The surface that this binder covers is built from loops, a short stretch of helix and the side of a sheet, with exposed leucines and aromatic rings lying among acidic and polar side chains. It belongs to a lipocalin-like domain-containing protein from Rhodospirillales.

The target sequence: MTGKAHPMLGKWQITSMDLWDGAFIDLLGPGYIRFDADGGGEFAFGAVQGGLDCGFASHSIDFTWEGSDEMDPARCDDDAQLEEDGTITGEIRSHRGDEASFTTRRW

The starting design, a helical minibinder of 78 residues: SRERYIEFARLLRSLGMLEVWLDFILRRGIPPDPSDPKYREGARELERFFREHGVEVYEEDVDRFFALFVQAAERRAQ

Computed backbone of the complex, before any changes:
Amino acid sequence: MTGKAHPMLGKWQITSMDLWDGAFIDLLGPGYIRFDADGGGEFAFGAVQGGLDCGFASHSIDFTWEGSDEMDPARCDDDAQLEEDGTITGEIRSHRGDEASFTTRRW
Amino acid sequence: SRERYIEFARLLRSLGMLEVWLDFILRRGIPPDPSDPKYREGARELERFFREHGVEVYEEDVDRFFALFVQAAERRAQ
């Protein structure tokens, strides 16, 4: 361990997605993804939400998530990476075959 | 139907009522069970709120939107 916190830890606001516009992303509050030091986390946007189980690499996180999509149970494996400009990008896939890329900024 | 969810959420935000309704669910102890009387009473109250503010609604749309509120309230309680 380097003794410094992983650069992707904390809460990140979802600023855009390729599949959804901002009005839906922020349906019940600003859309977000949060990565916790213990390997947990969560995301919520629009009608989708899930709890995370994370694996950390130096500038990326792979995670599984379990939650719901419009109240239907949902789970998938996805990943996120830290970009040179300090944003996080990644994908959230659904069991229904939807794939939504996302871009973030720090909360 | 996502357009309806957006319309409902915009109304609640414009009135400063989004957080009030999340609090309502938390304080009432509304379970995520549509057959529970508290759940049905809460969903009916939200439906009436929309109608009183001039939004034409179908019961099924309000029920689905209310379910999303119950989920959001549960996340907030954590």
């Amino acid at each position: 361990m380097t003794g410094k916190a992983h650069p992707m830890l904390g809460k990140w606001q979802i600023t855009s997605m390729d599949l959804w516009d901002g009005a839906f992303i922020d349906l019940l509050g600003p859309g977000y993804i949060r990565f916790d030091a213990d390997g947990g986390g969560e995301f919520a946007f629009g009608a989708v939400q899930g709890g995370l189980d994370c694996g950390f690499a130096s500038h990326s996180i792979d995670f599984t998530w379990e939650g719901s999509d419009e109240m239907d149970p949902a789970r998938c494996d996805d990943d996120a990476q830290l970009e040179e400009d300090g944003t996080i990008t990644g994908e959230i896939r659904s069991h229904r075959g939807d794939e939504a890329s996302f871009t973030t900024r720090r909360w | 139907s996502r357009e309806r969810y957006i319309e409902f959420a915009r109304l609640l935000r414009s009135l400063g009522m989004l957080e009030v309704w999340l609090d309502f669910i938390l304080r009432r102890g509304i379970p995520p069970d549509p057959s529970d009387p508290k759940y049905r009473e809460g969903a009916r109250e939200l439906e009436r709120f929309f109608r009183e503010h001039g939004v034409e609604v179908y019961e099924e749309d309000v029920d689905r939107f209310f379910a999303l509120f119950v989920q959001a309230a549960e996340r907030r309680a954590q």

At the outset, the binder's first helix lay over target Trp20, Phe24 and Leu27, while its fourth covered target Leu28, Ala44, Ala47, Gln49 and Met71. However plausible they sound, all the structures and binding effects here were computed, and none was measured. Each mutant was made from, and compared with, the best design so far, which I'll call the reference.

## Ile6Val+Leu68Phe

Ile6Val+Leu68Phe in the binder was expected to lower affinity sharply. Ile6 had rested on target Phe24, and Leu68 on target Ala47 and Met71. The mutant could not be placed reliably. A phenyl ring may have crowded the leucine's site, but the two changes were not separated.

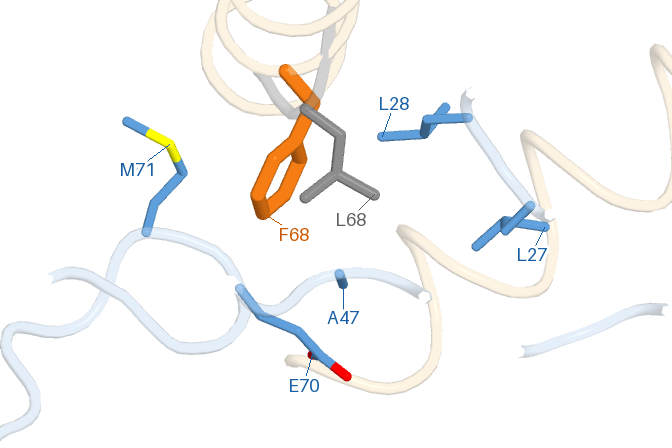
Leu68Phe near target Ala47 and Met71, with the old side chain gray, the new one orange and target residues blue. The close-ups each come from a single predicted structure, whose polar contacts are dashed; the text goes by what most predictions agree on, which may be fewer bonds.

## Arg2Trp+Arg10Val

Arg2Trp+Arg10Val was predicted to be strongly affinity-lowering. Arg2 had lain against target Trp20 and Phe24 and formed a salt bridge with Glu70, whereas Arg10 only grazed target Ala23. No dependable complex emerged. Tryptophan cannot replace that charge pairing, which could account for part of the loss.

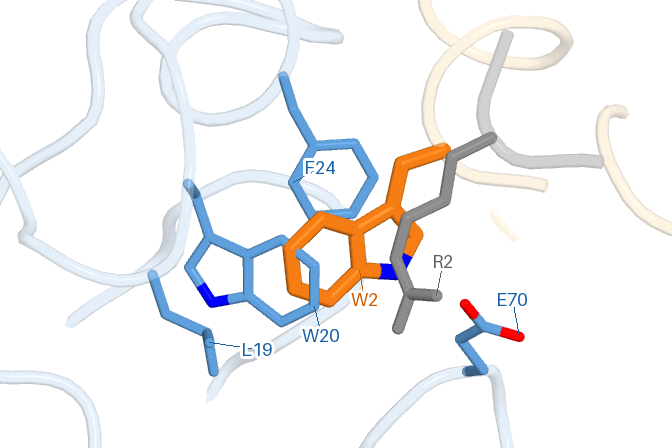
Arg2Trp laid onto the reference's pose, near target Trp20, Phe24 and Glu70.

## Phe69Val+Ala72Gln

With Phe69Val+Ala72Gln, computed affinity fell steeply. Both original side chains had touched target Leu28, and the mutant's position was uncertain. Valine may have been too short to reach the leucine, or glutamine too large and polar to sit beside it.

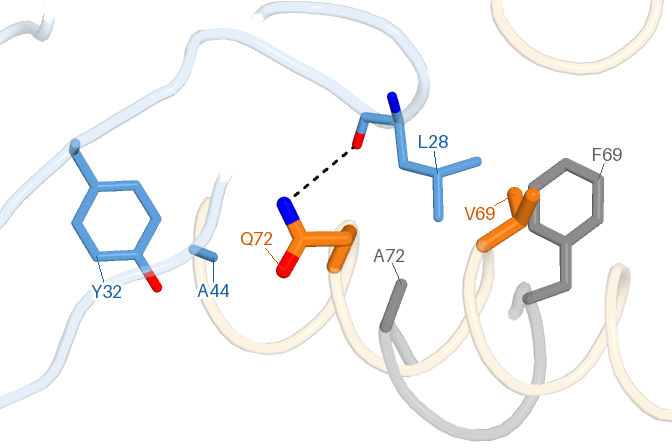
Phe69Val+Ala72Gln with target Leu28, Tyr32 and Ala44.

## Ala9Phe+Phe65Trp

The Ala9Phe+Phe65Trp mutant was modelled as associating less readily than the reference. Ala9 had sat against target Leu27, and Phe65 against target Leu28. Both changes added bulk where the surfaces already met, so crowding is plausible, though there was no trustworthy structure to confirm it.

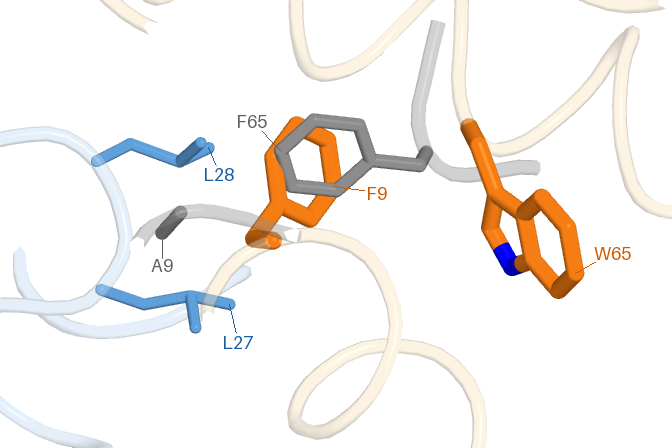
Ala9Phe+Phe65Trp beside target Leu27 and Leu28.

## Arg75Gln

With Arg75Gln alone, predicted affinity dropped far below the reference's. The arginine had stretched across target Ala44 and Gln49 on the sheet, and with glutamine the binder found no clear placement. This suggests that the site favored arginine's reach, its charge, or both.

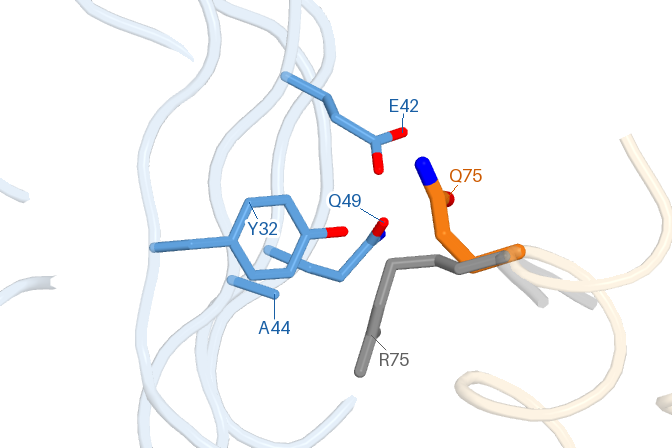
Arg75Gln laid onto the reference's pose, near target Glu42, Ala44 and Gln49.

## Ala67Glu+Arg75Ala

Ala67Glu+Arg75Ala was predicted to bind more loosely than the reference. Ala67 had touched target Met71, so one change put a charge beside a nonpolar side chain, while the other removed the arginine's reach to target Ala44 and Gln49. Either could have hurt, and the new arrangement remained unresolved.

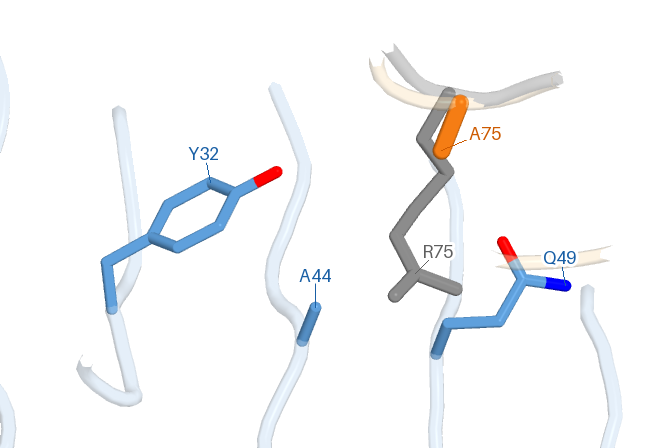
Arg75Ala laid onto the reference's pose, near target Tyr32, Ala44 and Gln49.

## Phe69Met

Phe69Met was expected to raise affinity greatly, and this mutant became the reference. Methionine met target Leu28 just as phenylalanine had, but its flexible chain may have fitted the branched leucine better than a rigid ring. Elsewhere, binder Gln71 gained contact with target Gln49, and binder Arg75 hydrogen-bonded to that same residue. The gain came despite binder Arg2 approaching the like charge of target Arg96.

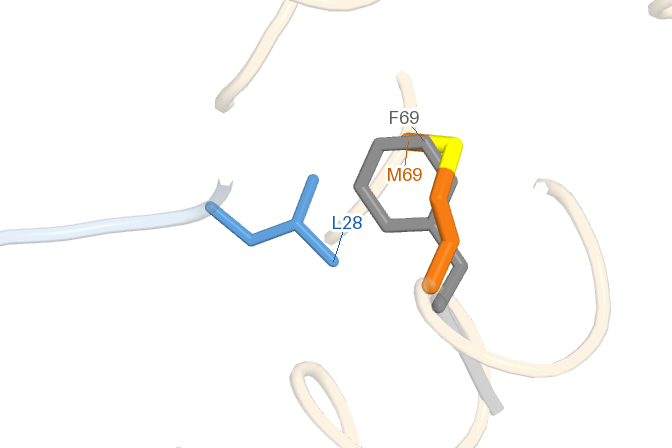
Phe69Met beside target Leu28.

## Ile6Val+Arg64Lys

Ile6Val+Arg64Lys was predicted to be affinity-enhancing, and both changes were carried forward. Ile6 had touched target Ala23 and Phe24, and valine kept the Phe24 contact. Arg64 had no stable partner, while lysine just brushed target Glu70 and Met71. These small differences don't explain the gain, but valine's acceptance here casts suspicion on Leu68Phe in the first mutant.

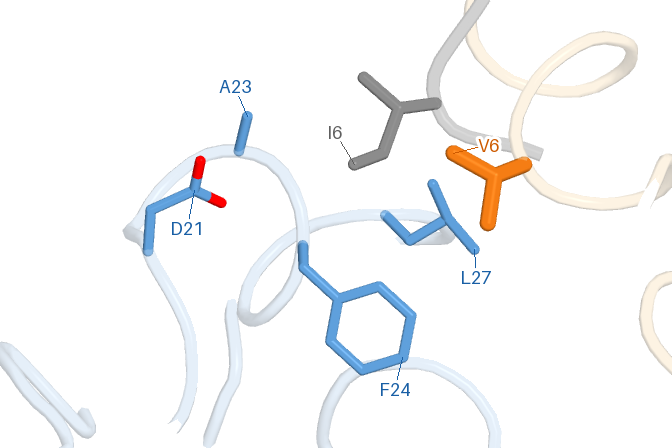
Ile6Val near target Ala23, Phe24 and Leu27.

## Asp63Ser+Leu68Ile

The Asp63Ser+Leu68Ile mutant's computed affinity decreased sharply. Position 63 made no lasting contact before or after, and isoleucine touched target Ala47 and Met71 as leucine had, so the contacts offer no explanation. Isoleucine branches next to the backbone and generally suits a helix less well, which is one possible cost.

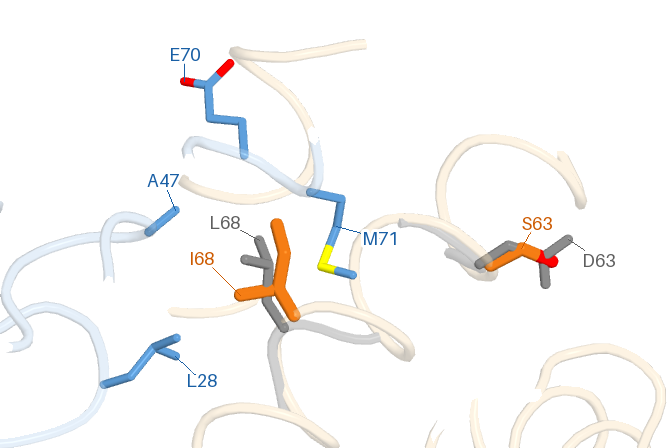
Asp63Ser+Leu68Ile with target Leu28, Ala47, Glu70 and Met71.

## Tyr5Gly+Arg13Phe

The Tyr5Gly+Arg13Phe mutant was modelled as associating far less readily than the reference. Tyr5 had contacted target Leu27, Ala47 and Glu70, hydrogen-bonding to the glutamate, while Arg13 had hydrogen-bonded to the target backbone at Asp26 and Leu27. Neither replacement has a side chain able to make those bonds, which may be why no convincing complex formed.

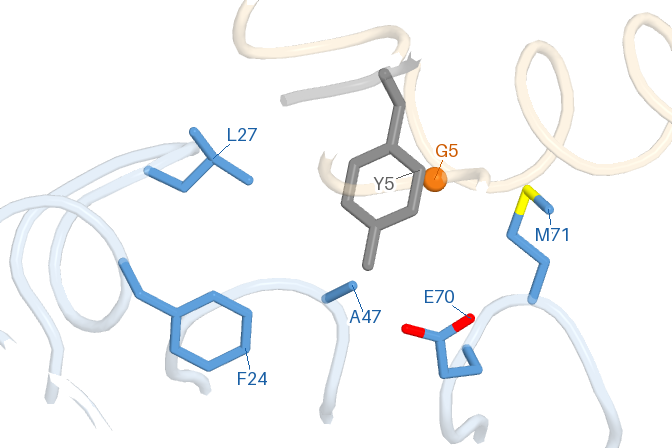
Tyr5Gly near target Leu27, Ala47 and Glu70.

## Leu68Asp+Arg75Gln

With Leu68Asp+Arg75Gln, predicted affinity ended up far below the reference's. Leu68 had covered target Ala47 and Met71, and Arg75 target Ala44, but the mutant's contacts could not be assigned. Burying a carboxylate near target Glu70 would probably be costly, although Arg75Gln had already done heavy damage alone.

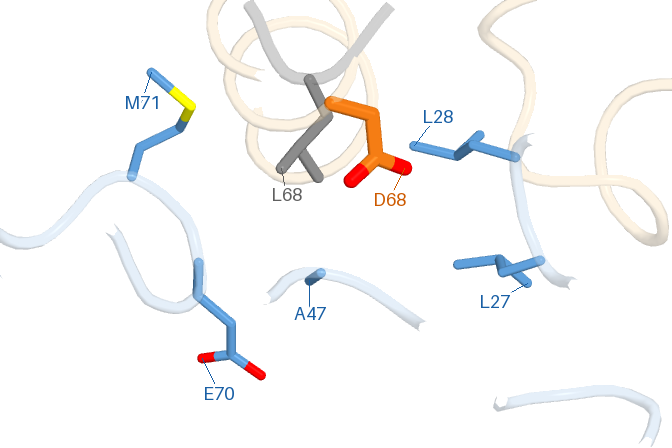
Leu68Asp laid onto the reference's pose, near target Ala47, Glu70 and Met71.

## Gln71Met+Gln78Arg

Gln71Met+Gln78Arg was predicted to bind more tightly, and it became the new reference. Gln78 had only skimmed target Arg34 and Glu42, whereas arginine formed a salt bridge with Glu42. At binder position 71, methionine kept glutamine's contact with target Gln49 but gave up target Met71 and a hydrogen bond to target Ser68. Binder Pro34 now touched the target's Met71, and binder Leu68 no longer did. The salt bridge is an attractive explanation, but neither change was tried alone.

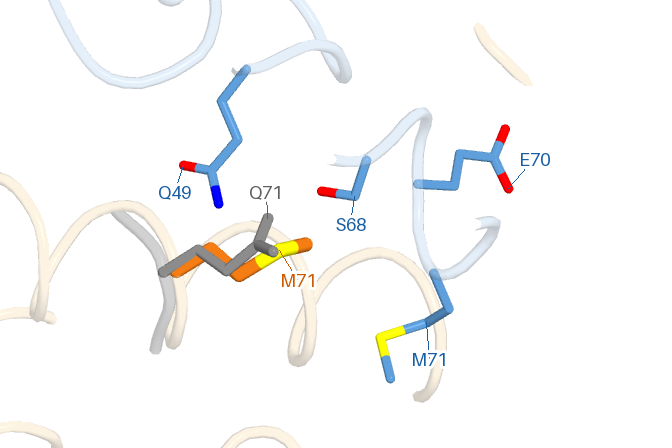
Gln71Met near target Gln49, Ser68 and Met71.

## Tyr5Trp+Arg76Tyr

Tyr5Trp+Arg76Tyr was expected to lower affinity greatly. Tryptophan kept tyrosine's contacts with target Leu27 and Glu70, including the hydrogen bond, and spread onto Phe24, Leu28, Gly46 and Ala47. However, binder Arg2 came away from target Trp20 and Phe24, and binder Val6 from target Ala23, as if the larger ring had displaced its neighbors. Arg76 had hydrogen-bonded to the backbone of target Leu28, while tyrosine there hardly reached that loop.

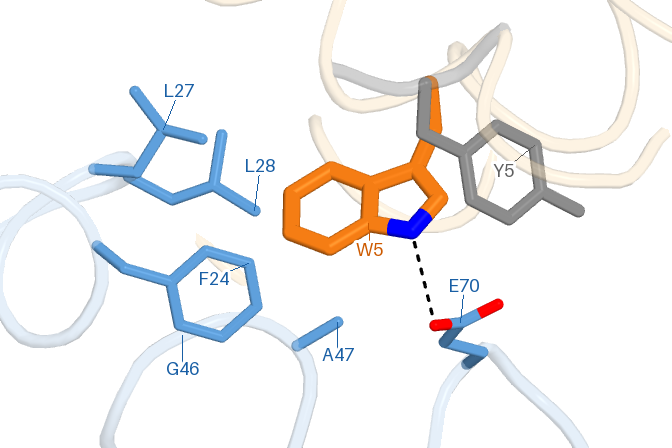
Tyr5Trp near target Phe24, Leu27 and Glu70, with the old binder laid onto the new pose.

## Tyr5Trp+Arg78Lys

Tyr5Trp+Arg78Lys was computed to be affinity-lowering. Lysine preserved the salt bridge to target Glu42, and tryptophan again spread out while binder Arg2 and Val6 lost the same contacts. In both tryptophan mutants, binder Lys64 gained a salt bridge to target Glu70 and binder Arg13 settled on target Leu27, without rescuing either. The shared pattern implicates tryptophan, and the milder loss here hints that Arg76Tyr had carried its own cost.

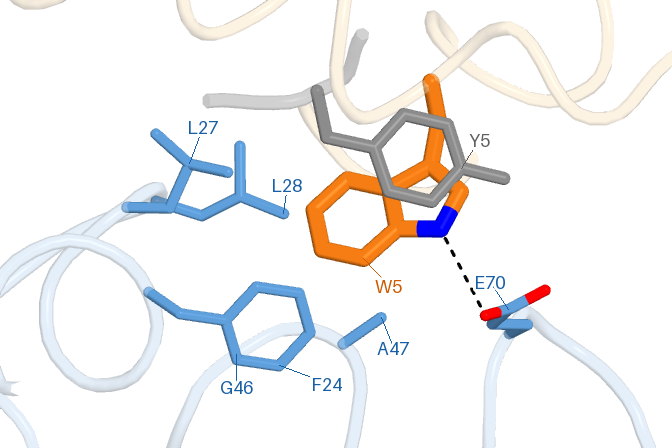
Tyr5Trp among target Phe24, Leu27, Leu28, Ala47 and Glu70.

## Leu11Ala+Leu68Pro

For Leu11Ala+Leu68Pro, modelled affinity decreased. Leu68 had touched target Ala47 and Glu70, and proline retained only Ala47. Proline also lacks the backbone hydrogen that a helix uses for bonding. Position 11 made no consistent target contact in either form, so any effect there probably came through the binder's own fold.

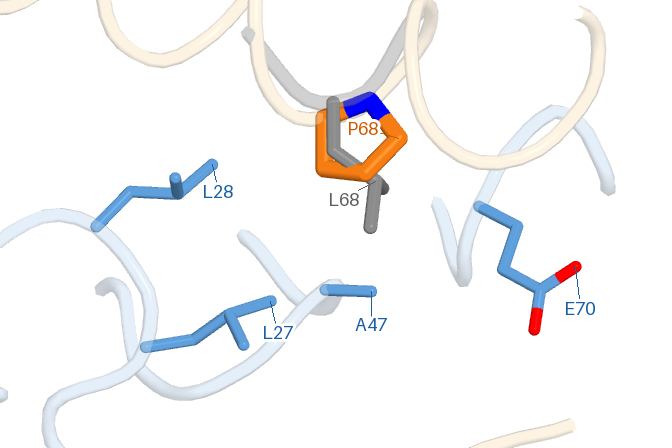
Leu68Pro near target Ala47 and Glu70.

## Val6Asp

The Val6Asp mutant was predicted to associate far less readily than the reference. Valine had nestled against target Ala23 and Phe24, and aspartate left the binder without a well-defined position. The two side chains are similar in size, so the likely problem was placing a charge against a nonpolar patch.

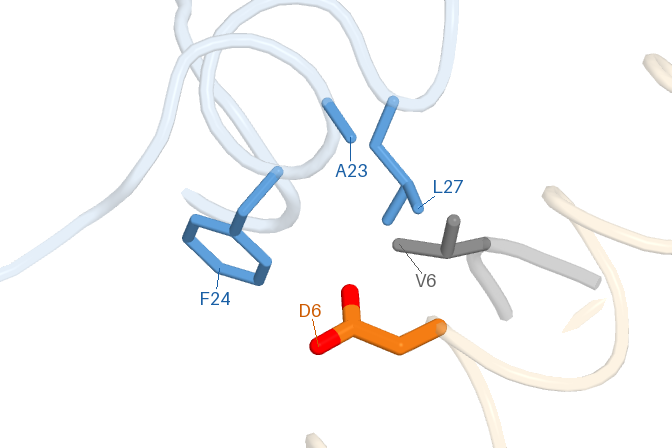
Val6Asp beside target Ala23, Phe24 and Leu27.

## Val6Ile+Arg75Phe

With Val6Ile+Arg75Phe, computed affinity fell relative to the reference. Isoleucine kept valine's contacts with target Ala23 and Phe24. Arg75 had lain on target Ala44 and hydrogen-bonded to Gln49; phenylalanine instead lay against target Glu42, Gln49 and Gly50, with a backbone hydrogen bond to Tyr32. The Met71 residues of the two chains met, but binder Tyr5 lost target Glu70 and binder Met69 lost target Leu28. Accommodating the ring may have disturbed the wider interface.

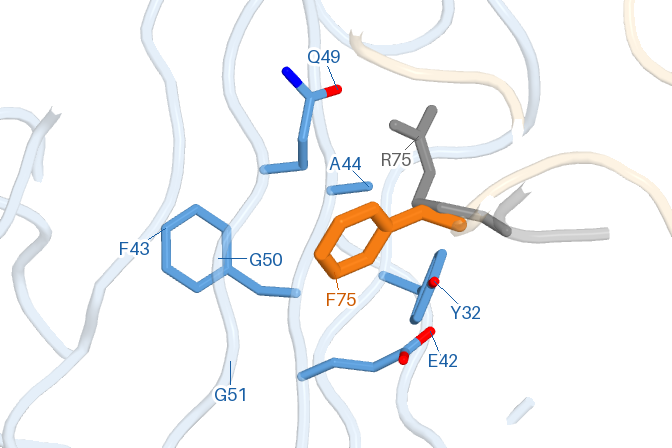
Arg75Phe near target Tyr32, Glu42, Ala44 and Gln49.

## Leu68Ile+Gln or Arg at 78

Leu68Ile+Arg78Gln was predicted to bind more loosely than the reference. Isoleucine added target Leu27 and Leu28 to leucine's contacts with Ala47 and Glu70, but glutamine lost the salt bridge to target Glu42. Binder Ala72 left target Leu28, binder Tyr39 and Val70 reached target Met71, and binder Met71 traded its packing against target Gln49 for a backbone hydrogen bond. The lost charge pair may have mattered, though isoleucine at 68 had also appeared in an earlier losing mutant.

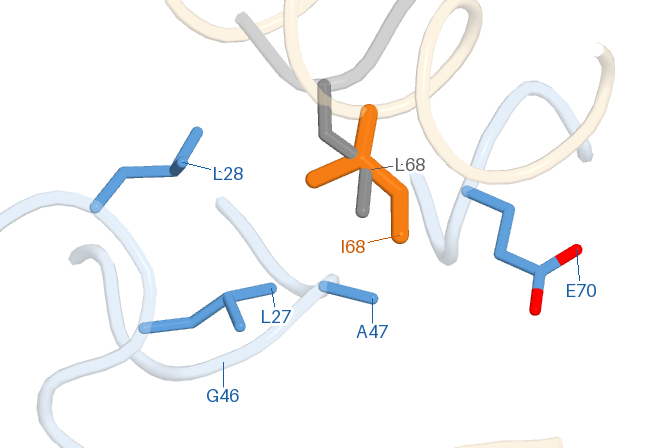
Leu68Ile among target Leu27, Leu28, Ala47 and Glu70.

## The design and its target

The best design overall was the Gln71Met+Gln78Arg mutant, which also carried Phe69Met, Ile6Val and Arg64Lys. Its complex was modelled with confidence, and it was predicted to bind far better than the start.

Its sequence: SRERYVEFARLLRSLGMLEVWLDFILRRGIPPDPSDPKYREGARELERFFREHGVEVYEEDVDKFFALMVMAAERRAR

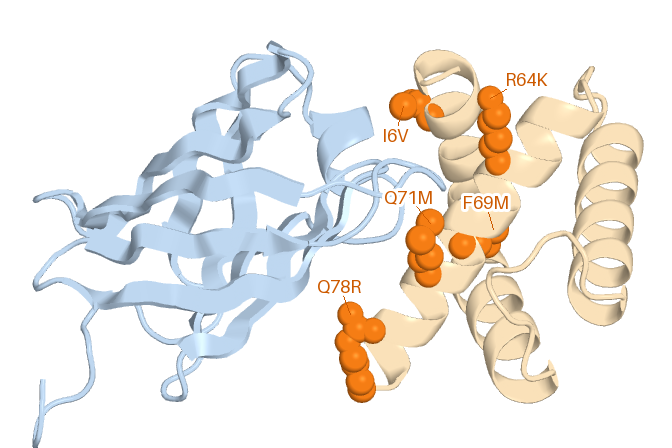
The whole final complex, with the target pale blue, the binder pale orange and side chains that differ from the start as orange spheres.

So what does this target want? At the center, the predictions favored a close nonpolar fit around target Leu27 and Leu28, supplied by binder Ala9, Leu18, Phe65, Met69 and Ala72. Methionine at 69 was the only gain traced to a single change. Beside that center, they favored a small hydrophobic residue at binder position 6 for target Ala23 and Phe24, leucine at 68 for target Ala47, and tyrosine at 5 for target Leu27 and Glu70.

Around the rim, they favored long, positively charged side chains. Binder Arg2 lay over the target's aromatic rings, Arg13 and Arg76 bonded to its backbone, Arg75 reached target Gln49, and Arg78, which arrived together with binder Met71, paired with target Glu42.

The predictions argued against acidic residues at binder positions 6 and 68, against shortening Arg75, and against extra bulk at 5, 9, 65, 68 and 72, although much of that evidence came from paired changes. They also gave reason to distrust a side chain simply because it touches more of the target: here, a broader contact at one position repeatedly came with lost contacts at others.